# Two Helices on a Cysteine Turn: A Case Study in Recognition

The target is the TRASH transcription regulator C-terminal archaeal domain-containing protein from the DPANN group.

Target sequence: MQVESKYVCMINNNLYDSVQIPVEVNGLTYYGCCMGCKAKLENDPSSRVSIDPISGNQVDKAIAIIGADSKKNVYYFESVENLNSYNGN

Starting binder sequence: GLSREEFDFYYDIALSFVEDLEEAKKEGEEEEFEYIFRNFRQFLRQNDAEEIKYEIEDKIDDPFVRRLILQ

Co-folded model of the target and the binder:
């Protein structure tokens, strides 16, 4: 299921019921569940990217298509097509 | 069961939540406290990390926060 980034903690990659803390880095917006997660997003570039599980390519979390599973784990995709392929399997 | 790497990762996040909770309580920010606590419970449940509560007990300074987390 596609979800909005504002409900995601991009450090623990979980979907939350409430809006998360916005984190602005170089004109892009990331989200974290606590001040420690905010600091990591601000200070560690590797925390701002993920790998699309369909394509194997790196994607920036701020612009990714984000999907969540039934356990509220999130995954980052380059495209809606890749998200749909992942969920359809 | 968490792996050692998962445990260490979630432990650090849990400590950050505790610090946020204690700061919000110290400042009298009731709405912010409830928001942080709700996210903390969801974090523990979603990651099957409830055991972290026992490991951070010694790091919780505020008796109200400690009791609330460990219930």
């Amino acid at each position: 299921m596609q979800v909005e980034s504002k409900y995601v903690c991009m450090i623990n990659n979980n979907l939350y019921d409430s809006v998360q803390i916005p984190v602005e880095v170089n004109g892009l917006t990331y989200y974290g569940c606590c001040m420690g997660c905010k600091a990591k997003l601000e200070n560690d570039p590797s925390s701002r990217v993920s790998i699309d599980p369909i394509s194997g390519n790196q994607v920036d979390k701020a612009i990714a298509i984000i999907g969540a599973d039934s356990k509220k784990n999130v995954y980052y995709f380059e495209s809606v097509e890749n998200l749909n392929s992942y969920n359809g399997n | 069961g968490l792996s050692r790497e998962e445990f260490d990762f979630y432990y650090d996040i849990a400590l950050s939540f505790v610090e946020d909770l204690e700061e919000a309580k110290k400042e009298g920010e009731e709405e912010e406290f409830e928001y942080i606590f709700r996210n903390f419970r969801q974090f523990l449940r979603q990651n099957d990390a409830e055991e972290i509560k026992y490991e951070i007990e010694d790091k919780i300074d505020d008796p109200f926060v400690r009791r609330l987390i460990l219930q």

Every structure and every binding outcome described here is computed; none has been measured.

## The cysteine turn and the face of helix 2

Trial 1 makes one substitution, Phe17 to Tyr, in helix 1 of the binder. For the Phe17 to Tyr variant, the predicted strength of binding shrinks. In the parent, the Phe17 ring lies against target Cys33 and Cys34. The variant's pose is too uncertain to show what Tyr17 touches. Tyrosine keeps the ring but adds a polar hydroxyl, which may suit this sulfur-lined spot less well. The parent stays.

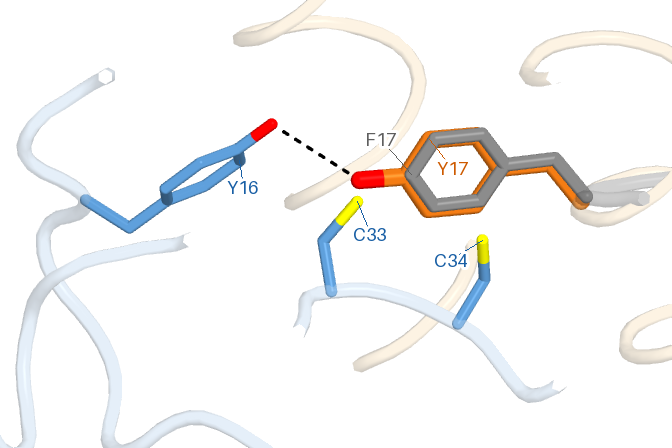
Phe17 to Tyr in the binder, old side chain gray and new one orange, with target Tyr16, Cys33 and Cys34 in blue. These views use one predicted model apiece and draw its polar contacts as dashes; some don't hold up in repeat predictions, and the text doesn't count them.

Trial 2 combines Asp20 to Gln in helix 1 with Gln42 to Met and Asn47 to Asp in helix 2. This variant is built from the same parent and, toward the target, is predicted to be the weaker binder. In the parent, Asp20 packs on target Met35 and hydrogen-bonds to its backbone, Gln42 packs on Tyr16 and hydrogen-bonds to the backbone of Leu15 and Asp17, and Asn47 hydrogen-bonds to Asn14. The new contacts cannot be read with confidence. Methionine cannot replace the hydrogen bonds of the Gln42 amide, a plausible part of the loss, but the three effects are not separable. The parent is kept.

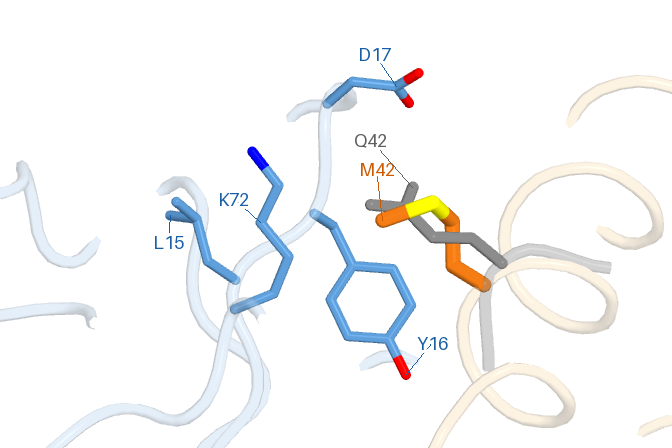
Gln42 to Met, beside target Leu15, Tyr16, Asp17 and Lys72.

Trial 3 changes Gln42 alone, to Ala. What happens to predicted binding with Gln42 to Ala is that it goes down. The parent's glutamine both packs on target Tyr16 and hydrogen-bonds to the backbone of Leu15 and Asp17. Alanine is small and has no polar side-chain group, so it probably gives up both kinds of contact, although the variant's pose is unsettled. The parent carries on unchanged.

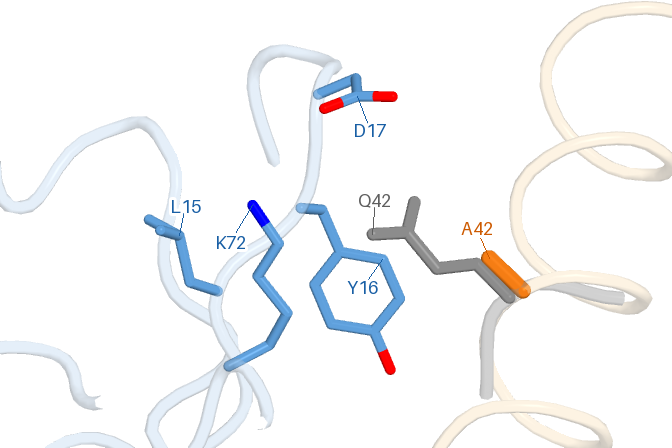
Gln42 to Ala, beside target Leu15, Tyr16, Asp17 and Lys72.

## Both helices together

Trial 4 makes four substitutions: Ile13 to Val and Asp20 to Pro in helix 1, Gln42 to Glu and Gln46 to Glu in helix 2. Bottom line on this set: much poorer predicted binding. Ile13 packs on target Cys37 in the parent, and Gln46 packs on Lys72 while hydrogen-bonding to the backbone of Leu15. Asp20 and Gln42 hold the contacts already described. No reliable arrangement emerges for the variant. Proline inside a helix tends to disturb it, which may contribute, but blame cannot be divided among the four. The parent remains.

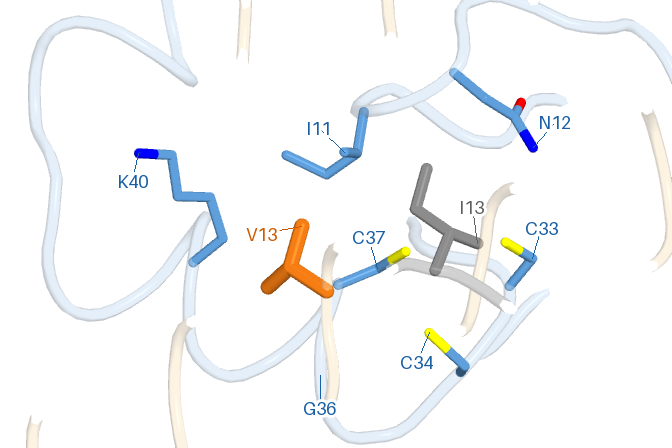
Ile13 to Val, near target Ile11, Asn12, Cys33, Cys34, Gly36, Cys37 and Lys40.

Trial 5 brings Ile13 to Leu, Phe17 to Leu and Asp20 to Glu in helix 1, with Gln46 to Leu in helix 2. For this variant, the predicted strength of binding shrinks greatly. All four positions touch the target in the parent, and none can be placed dependably afterwards. Leucine at 46 has no polar group to replace the hydrogen bond to the Leu15 backbone, one possible cost among several. The parent is not replaced.

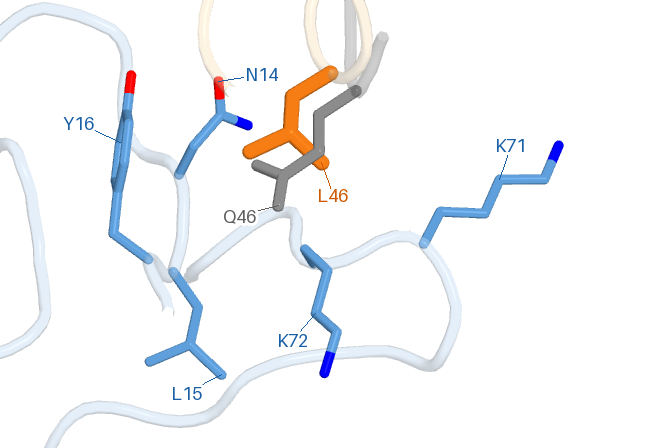
Gln46 to Leu, beside target Asn14, Leu15, Tyr16, Lys71 and Lys72.

Trial 6 joins Phe17 to Ile in helix 1 with Phe43 to Tyr and Gln46 to Glu in helix 2. Built from the same parent, this variant is predicted to be by far the weaker binder. Phe43 packs on target Asn12 and Tyr16 in the parent, Phe17 on the two cysteines, and Gln46 on Lys72. The model gives no trustworthy view of the replacements. Isoleucine lacks the flat aromatic ring of Phe17, which may matter, though the trial does not isolate it. The parent stands.

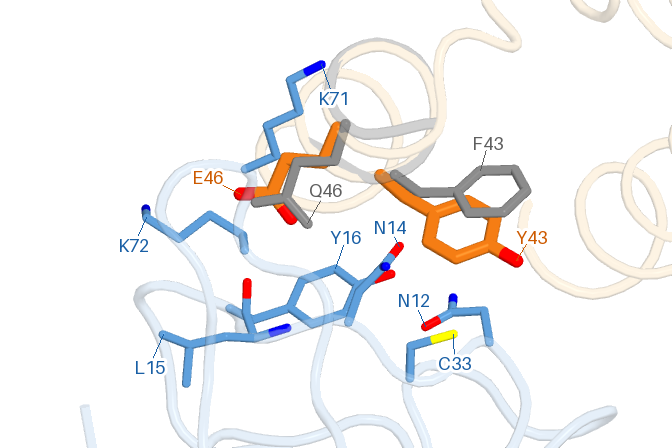
Phe43 to Tyr and Gln46 to Glu, laid onto the parent's pose, near target Asn12, Asn14, Leu15, Tyr16, Cys33, Lys71 and Lys72.

## The stretch from Ser18 to Ile21

Trial 7 changes Phe9 to Met and Phe17 to Leu in helix 1, and Tyr35 to His in helix 2. What happens to predicted binding with this set is that it stays about where it was. Met9 keeps packing on target Asn12 but not Ile11, and Leu17 keeps Cys34 but not Cys33. His35 retains the hydrogen bond to the backbone of Val19 while losing the packing on Ser18. Binder Asn39 gains a hydrogen bond to target Gln20, which may offset some of the lost packing. With no gain predicted, the parent is retained.

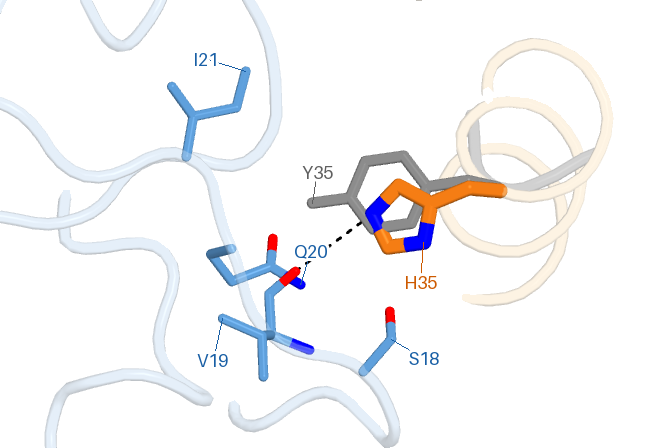
Tyr35 to His, beside target Ser18, Val19, Gln20 and Ile21.

Trial 8 combines Asp20 to Asn in helix 1 with Tyr35 to Phe, Arg38 to Gln and Gln42 to Lys in helix 2. Bottom line on this set: much poorer predicted binding. In the parent, Tyr35 packs on target Ser18 and hydrogen-bonds to the backbone of Val19, while Arg38 makes only marginal contact with Ser18. The variant's interface is not confidently resolved. Asn20 loses the negative charge of aspartate, but whether that, or any other single change, drives the result is unknown. The parent is unchanged.

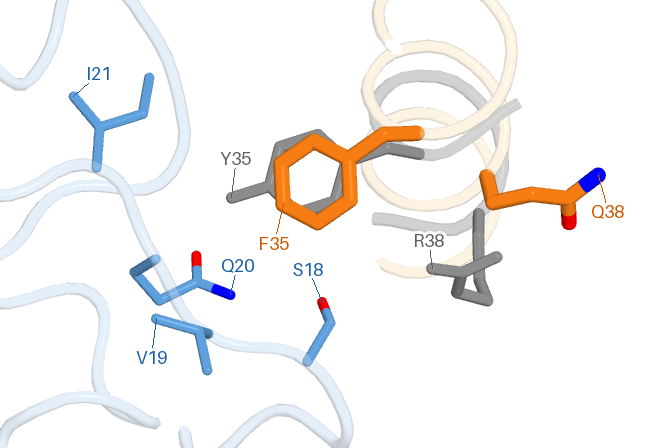
Tyr35 to Phe and Arg38 to Gln, beside target Ser18, Val19, Gln20 and Ile21.

Trial 9 makes Glu29 to Asp in a loop, Tyr35 to Phe and Gln46 to Asn in helix 2, and Ala49 to Val in helix 3. For this variant, the predicted strength of binding grows. Phe35 now packs on target Ile21 instead of engaging Ser18 and Val19, a reasonable match of two nonpolar side chains. Asn46 keeps its predecessor's contacts with Leu15 and Lys72. Binder Asn39 gains hydrogen bonds to Gln20 and to the backbone of Cys33, and Gln42 adds packing on Asp17. Ser16 loses packing on Cys34, and Phe43 loses packing on Tyr16. Positions 29 and 49 have no steady target contact. The gain belongs to the set, which becomes the new parent.

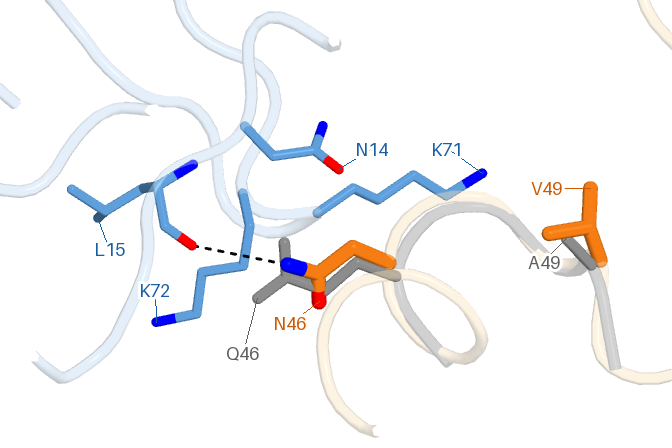
Gln46 to Asn and Ala49 to Val, with target Asn14, Leu15, Lys71 and Lys72.

## Positions away from the target

Trial 10 changes Arg45 to Glu in helix 2, and Glu51 to Phe and Ile56 to Val in helix 3. Built from the new parent, this variant is predicted to be the stronger binder. None of the three residues makes a steady target contact before or after, so the contacts do not explain the improvement. All three substitutions are carried forward.

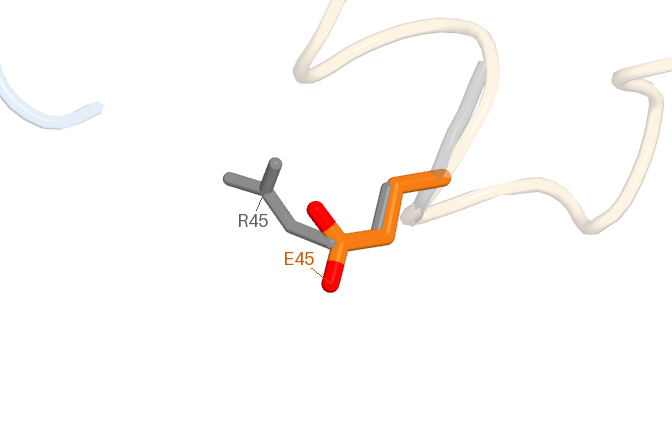
Arg45 to Glu in the binder, with no target residue close enough to be drawn.

Trial 11 changes Arg4 to Glu in helix 1 and turns two earlier substitutions back, Asp29 to Glu and Val56 to Ile. What happens to predicted binding with this set is that it goes down. These positions also lack steady target contact. Binder Asn46 even gains packing on target Asn14, so the listed contacts leave the decline unexplained. The parent keeps Arg4, Asp29 and Val56.

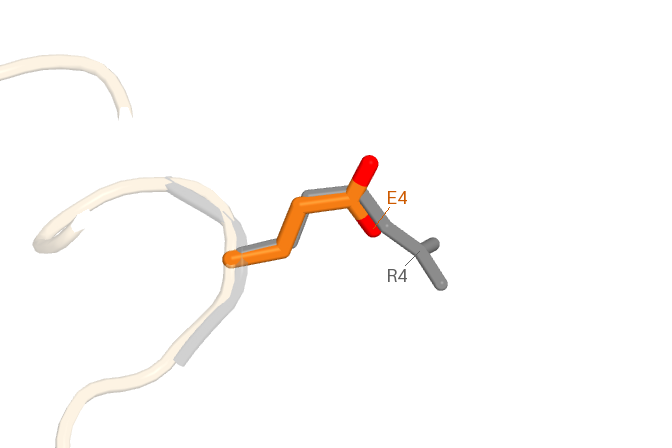
Arg4 to Glu in the binder, with no target residue close enough to be drawn.

## Helix 2, from Lys72 to Cys33

Trial 12 makes one substitution, Asn46 to Tyr. Bottom line on Asn46 to Tyr: improved predicted binding. Asn46 packs on target Lys72 in the parent; Tyr46 packs on both Lys72 and Asn14. The larger aromatic side chain probably helps by covering more of this patch, even though binder Gln42 loses its hydrogen bond to the backbone of Asp17. Tyr46 enters the parent.

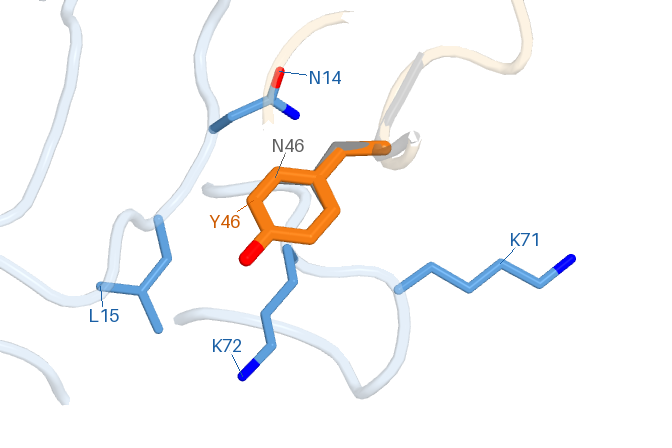
Asn46 to Tyr, beside target Asn14, Leu15, Lys71 and Lys72.

Trial 13 also changes a single residue, Asn39 to Trp. For the Asn39 to Trp variant, the predicted strength of binding shrinks severely. In the parent, Asn39 packs on target Tyr16 and Cys33 and hydrogen-bonds to Gln20 and to the backbone of Cys33. Tryptophan is far bulkier and lacks the amide, so it likely fits poorly where a compact polar residue sits. Its actual placement is unclear. The parent keeps Asn39.

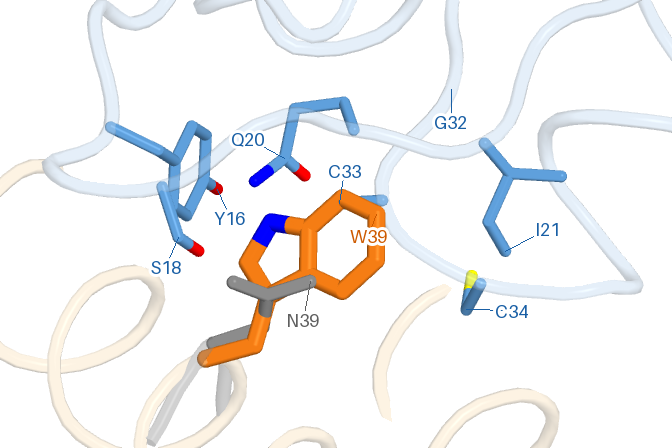
Asn39 to Trp, laid onto the parent's pose, near target Tyr16, Ser18, Gln20, Ile21, Gly32, Cys33 and Cys34.

Trial 14 combines Lys25 to Ile in helix 1 with Glu34 to Lys and Tyr46 to Asn in helix 2. Built from the parent, this variant is predicted to be the weaker binder. Asn46 still packs on target Lys72 but no longer on Asn14, while Gln42 regains its hydrogen bond to the Asp17 backbone. Positions 25 and 34 have no steady target contact. Losing the larger aromatic surface at 46 fits the decline, but the other two changes may share in it. The parent retains Tyr46.

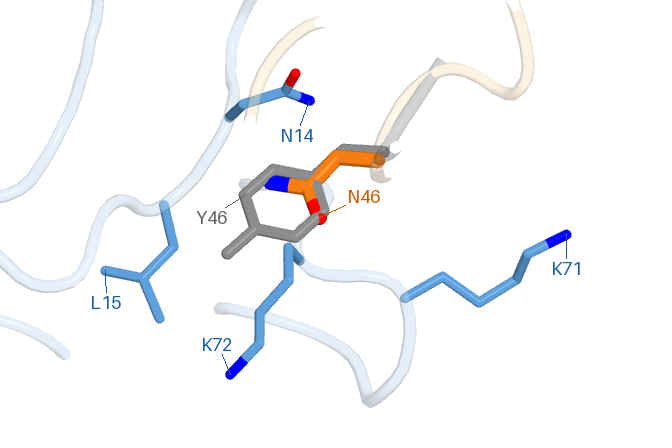
Tyr46 to Asn, beside target Asn14, Leu15, Lys71 and Lys72.

## From Met35 across to Asn14

Trial 15 makes Asp20 to Glu in helix 1, and Arg38 to Lys, Asn39 to Ala and Asn47 to Glu in helix 2. What happens to predicted binding with this set is that it drops steeply. Asp20 serves Met35, Asn39 serves Tyr16, Gln20 and Cys33, and Asn47 hydrogen-bonds to Asn14; Arg38 only grazes Asp17 and Ser18. The variant cannot be positioned reliably. Alanine has no side-chain amide to replace that of Asn39, a likely but unisolated cost. The parent is kept.

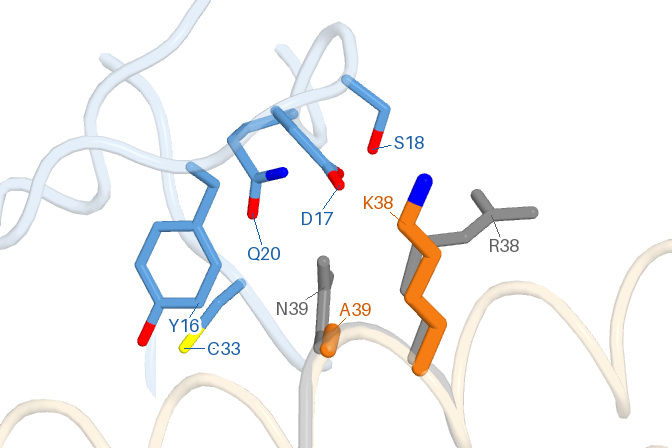
Asn39 to Ala and Arg38 to Lys, laid onto the parent's pose, near target Tyr16, Asp17, Ser18, Gln20 and Cys33.

Trial 16 joins Phe17 to Tyr and Asp20 to Ser in helix 1 with Arg38 to Asn and Asn47 to Ile in helix 2. Bottom line on this set: much poorer predicted binding. The substitutions affect the contacts with Cys33, Cys34, Met35 and Asn14 together, and the resulting pose is doubtful. Isoleucine cannot make the side-chain hydrogen bond that Asn47 makes to Asn14, which may be part of the loss. The parent persists.

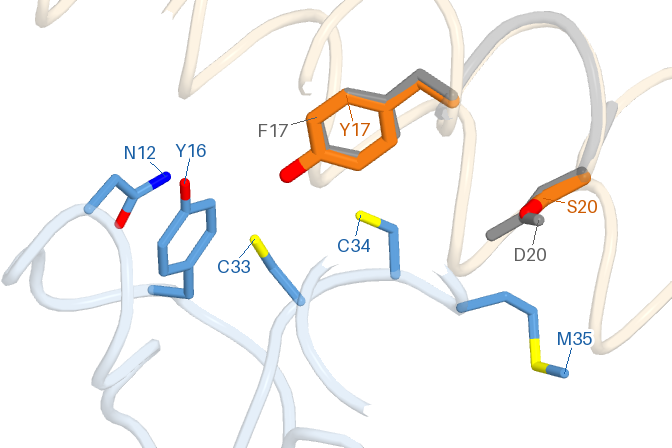
Phe17 to Tyr and Asp20 to Ser, near target Asn12, Tyr16, Cys33, Cys34 and Met35.

Trial 17 changes Phe9 to Trp and Ile13 to Pro in helix 1, and Ile36 to Met and Arg38 to Gln in helix 2. For this variant, the predicted strength of binding shrinks drastically. Trp9 loses the packing on target Ile11 and Asn12, and Pro13 leaves only a faint contact with Cys34 and Cys37. Asn47 also loses its hydrogen bond to Asn14. Met36 gains packing on Cys34 and Met35, evidently too little to compensate. Proline's poor fit within a helix may contribute. The parent is unaltered.

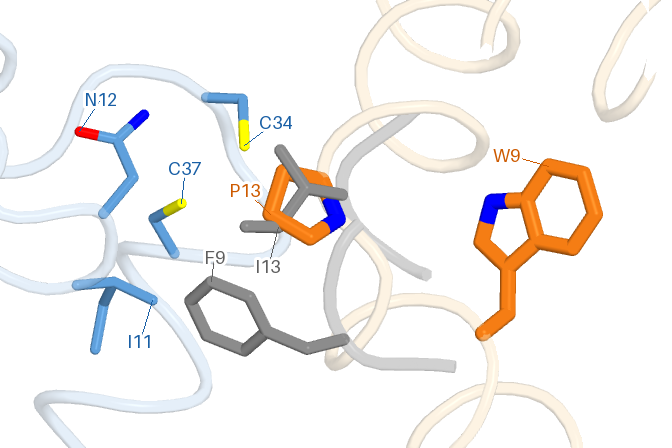
Ile13 to Pro and Phe9 to Trp, near target Ile11, Asn12, Cys34 and Cys37.

## The middle of helix 2

Trial 18 returns to Gln42 alone, now to Phe. Built from the parent, the Gln42 to Phe variant is predicted to be the weaker binder. Phe42 packs on target Tyr16 and Asp17, but the hydrogen bond to Asp17 is gone. Phe35 gains packing on Gln20 and Tyr46 on Tyr16, while Phe9 loses Asn12 and Ile13 loses Cys37. The added aromatic surface apparently does not repay the lost polar contact and packing. Gln42 stays.

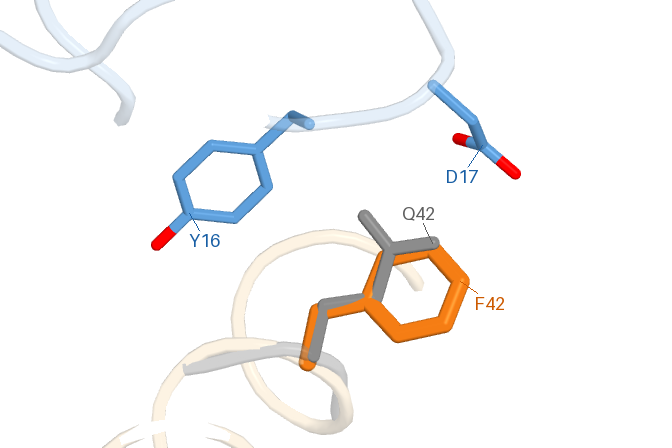
Gln42 to Phe, beside target Tyr16 and Asp17.

Trial 19 makes four substitutions in helix 2: Phe35 to Asp, Arg38 to Tyr, Asn39 to Val and Phe43 to Leu. What happens to predicted binding with this set is that it falls a long way. In the parent, Phe35 packs on target Ile21, Asn39 makes its packing and hydrogen bonds, and Phe43 lies only loosely near Asn12 and Tyr16. The new interface is unresolved. A charged aspartate is a poor substitute for phenylalanine beside Ile21, though the other changes may matter as much. The parent is not displaced.

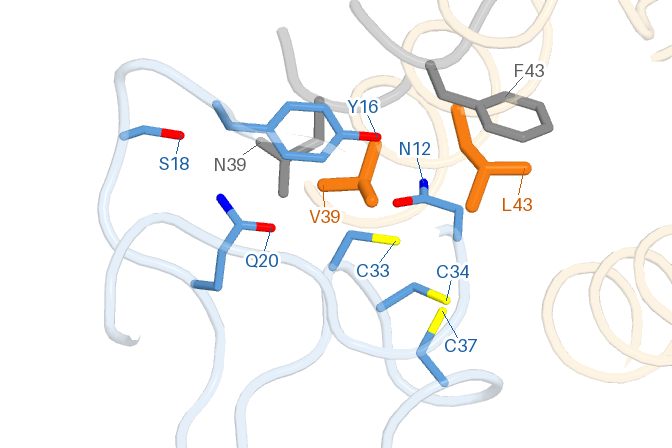
Asn39 to Val and Phe43 to Leu, near target Asn12, Tyr16, Ser18, Gln20, Cys33, Cys34 and Cys37.

The overall best is the design from trial 12, predicted to bind far more strongly than the starting design. It carries Asp29, Phe35, Glu45, Tyr46, Val49, Phe51 and Val56.

Final binder sequence: GLSREEFDFYYDIALSFVEDLEEAKKEGDEEEFEFIFRNFRQFLEYNDVEFIKYEVEDKIDDPFVRRLILQ

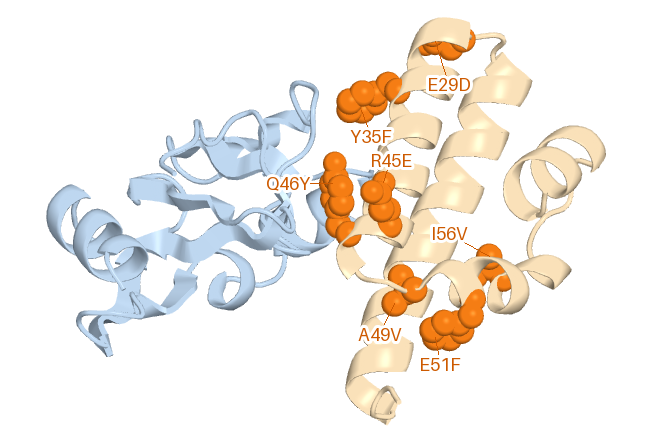
The whole final complex, target pale blue and binder pale orange, with the side chains that differ from the start as orange spheres.

## What this target wants from a binder

The predictions favor a helix 1 that places nonpolar side chains against the target's cysteine turn and the neighboring loop. Phe17 covers Cys33 and Cys34, Ile13 meets Cys37, and Phe9 meets Ile11 and Asn12. Tyrosine at 17 is disfavored on its own. Methionine at 9 and leucine at 17 are tolerated together in one set, so those positions are not absolute. Asp20 is best kept for Met35: every set that replaces it is predicted to do worse, though never in isolation.

Helix 2 needs polar side chains at its center. Gln42 is favored over alanine and phenylalanine in single substitutions, and Asn39 strongly over tryptophan. Keeping Asn47 for Asn14 is prudent, on evidence from combined changes only. At 46, a tyrosine reaching Asn14 and Lys72 is the clearest single gain. Phenylalanine at 35 suits Ile21 in the best design, but it also appears in a losing set, so its own contribution is unproven.

The predictions advise against bulk at 39, loss of the amide at 42, and proline within helix 1, the last seen only in combinations. Residues away from the interface can also shift the predicted outcome, for reasons the contacts do not reveal.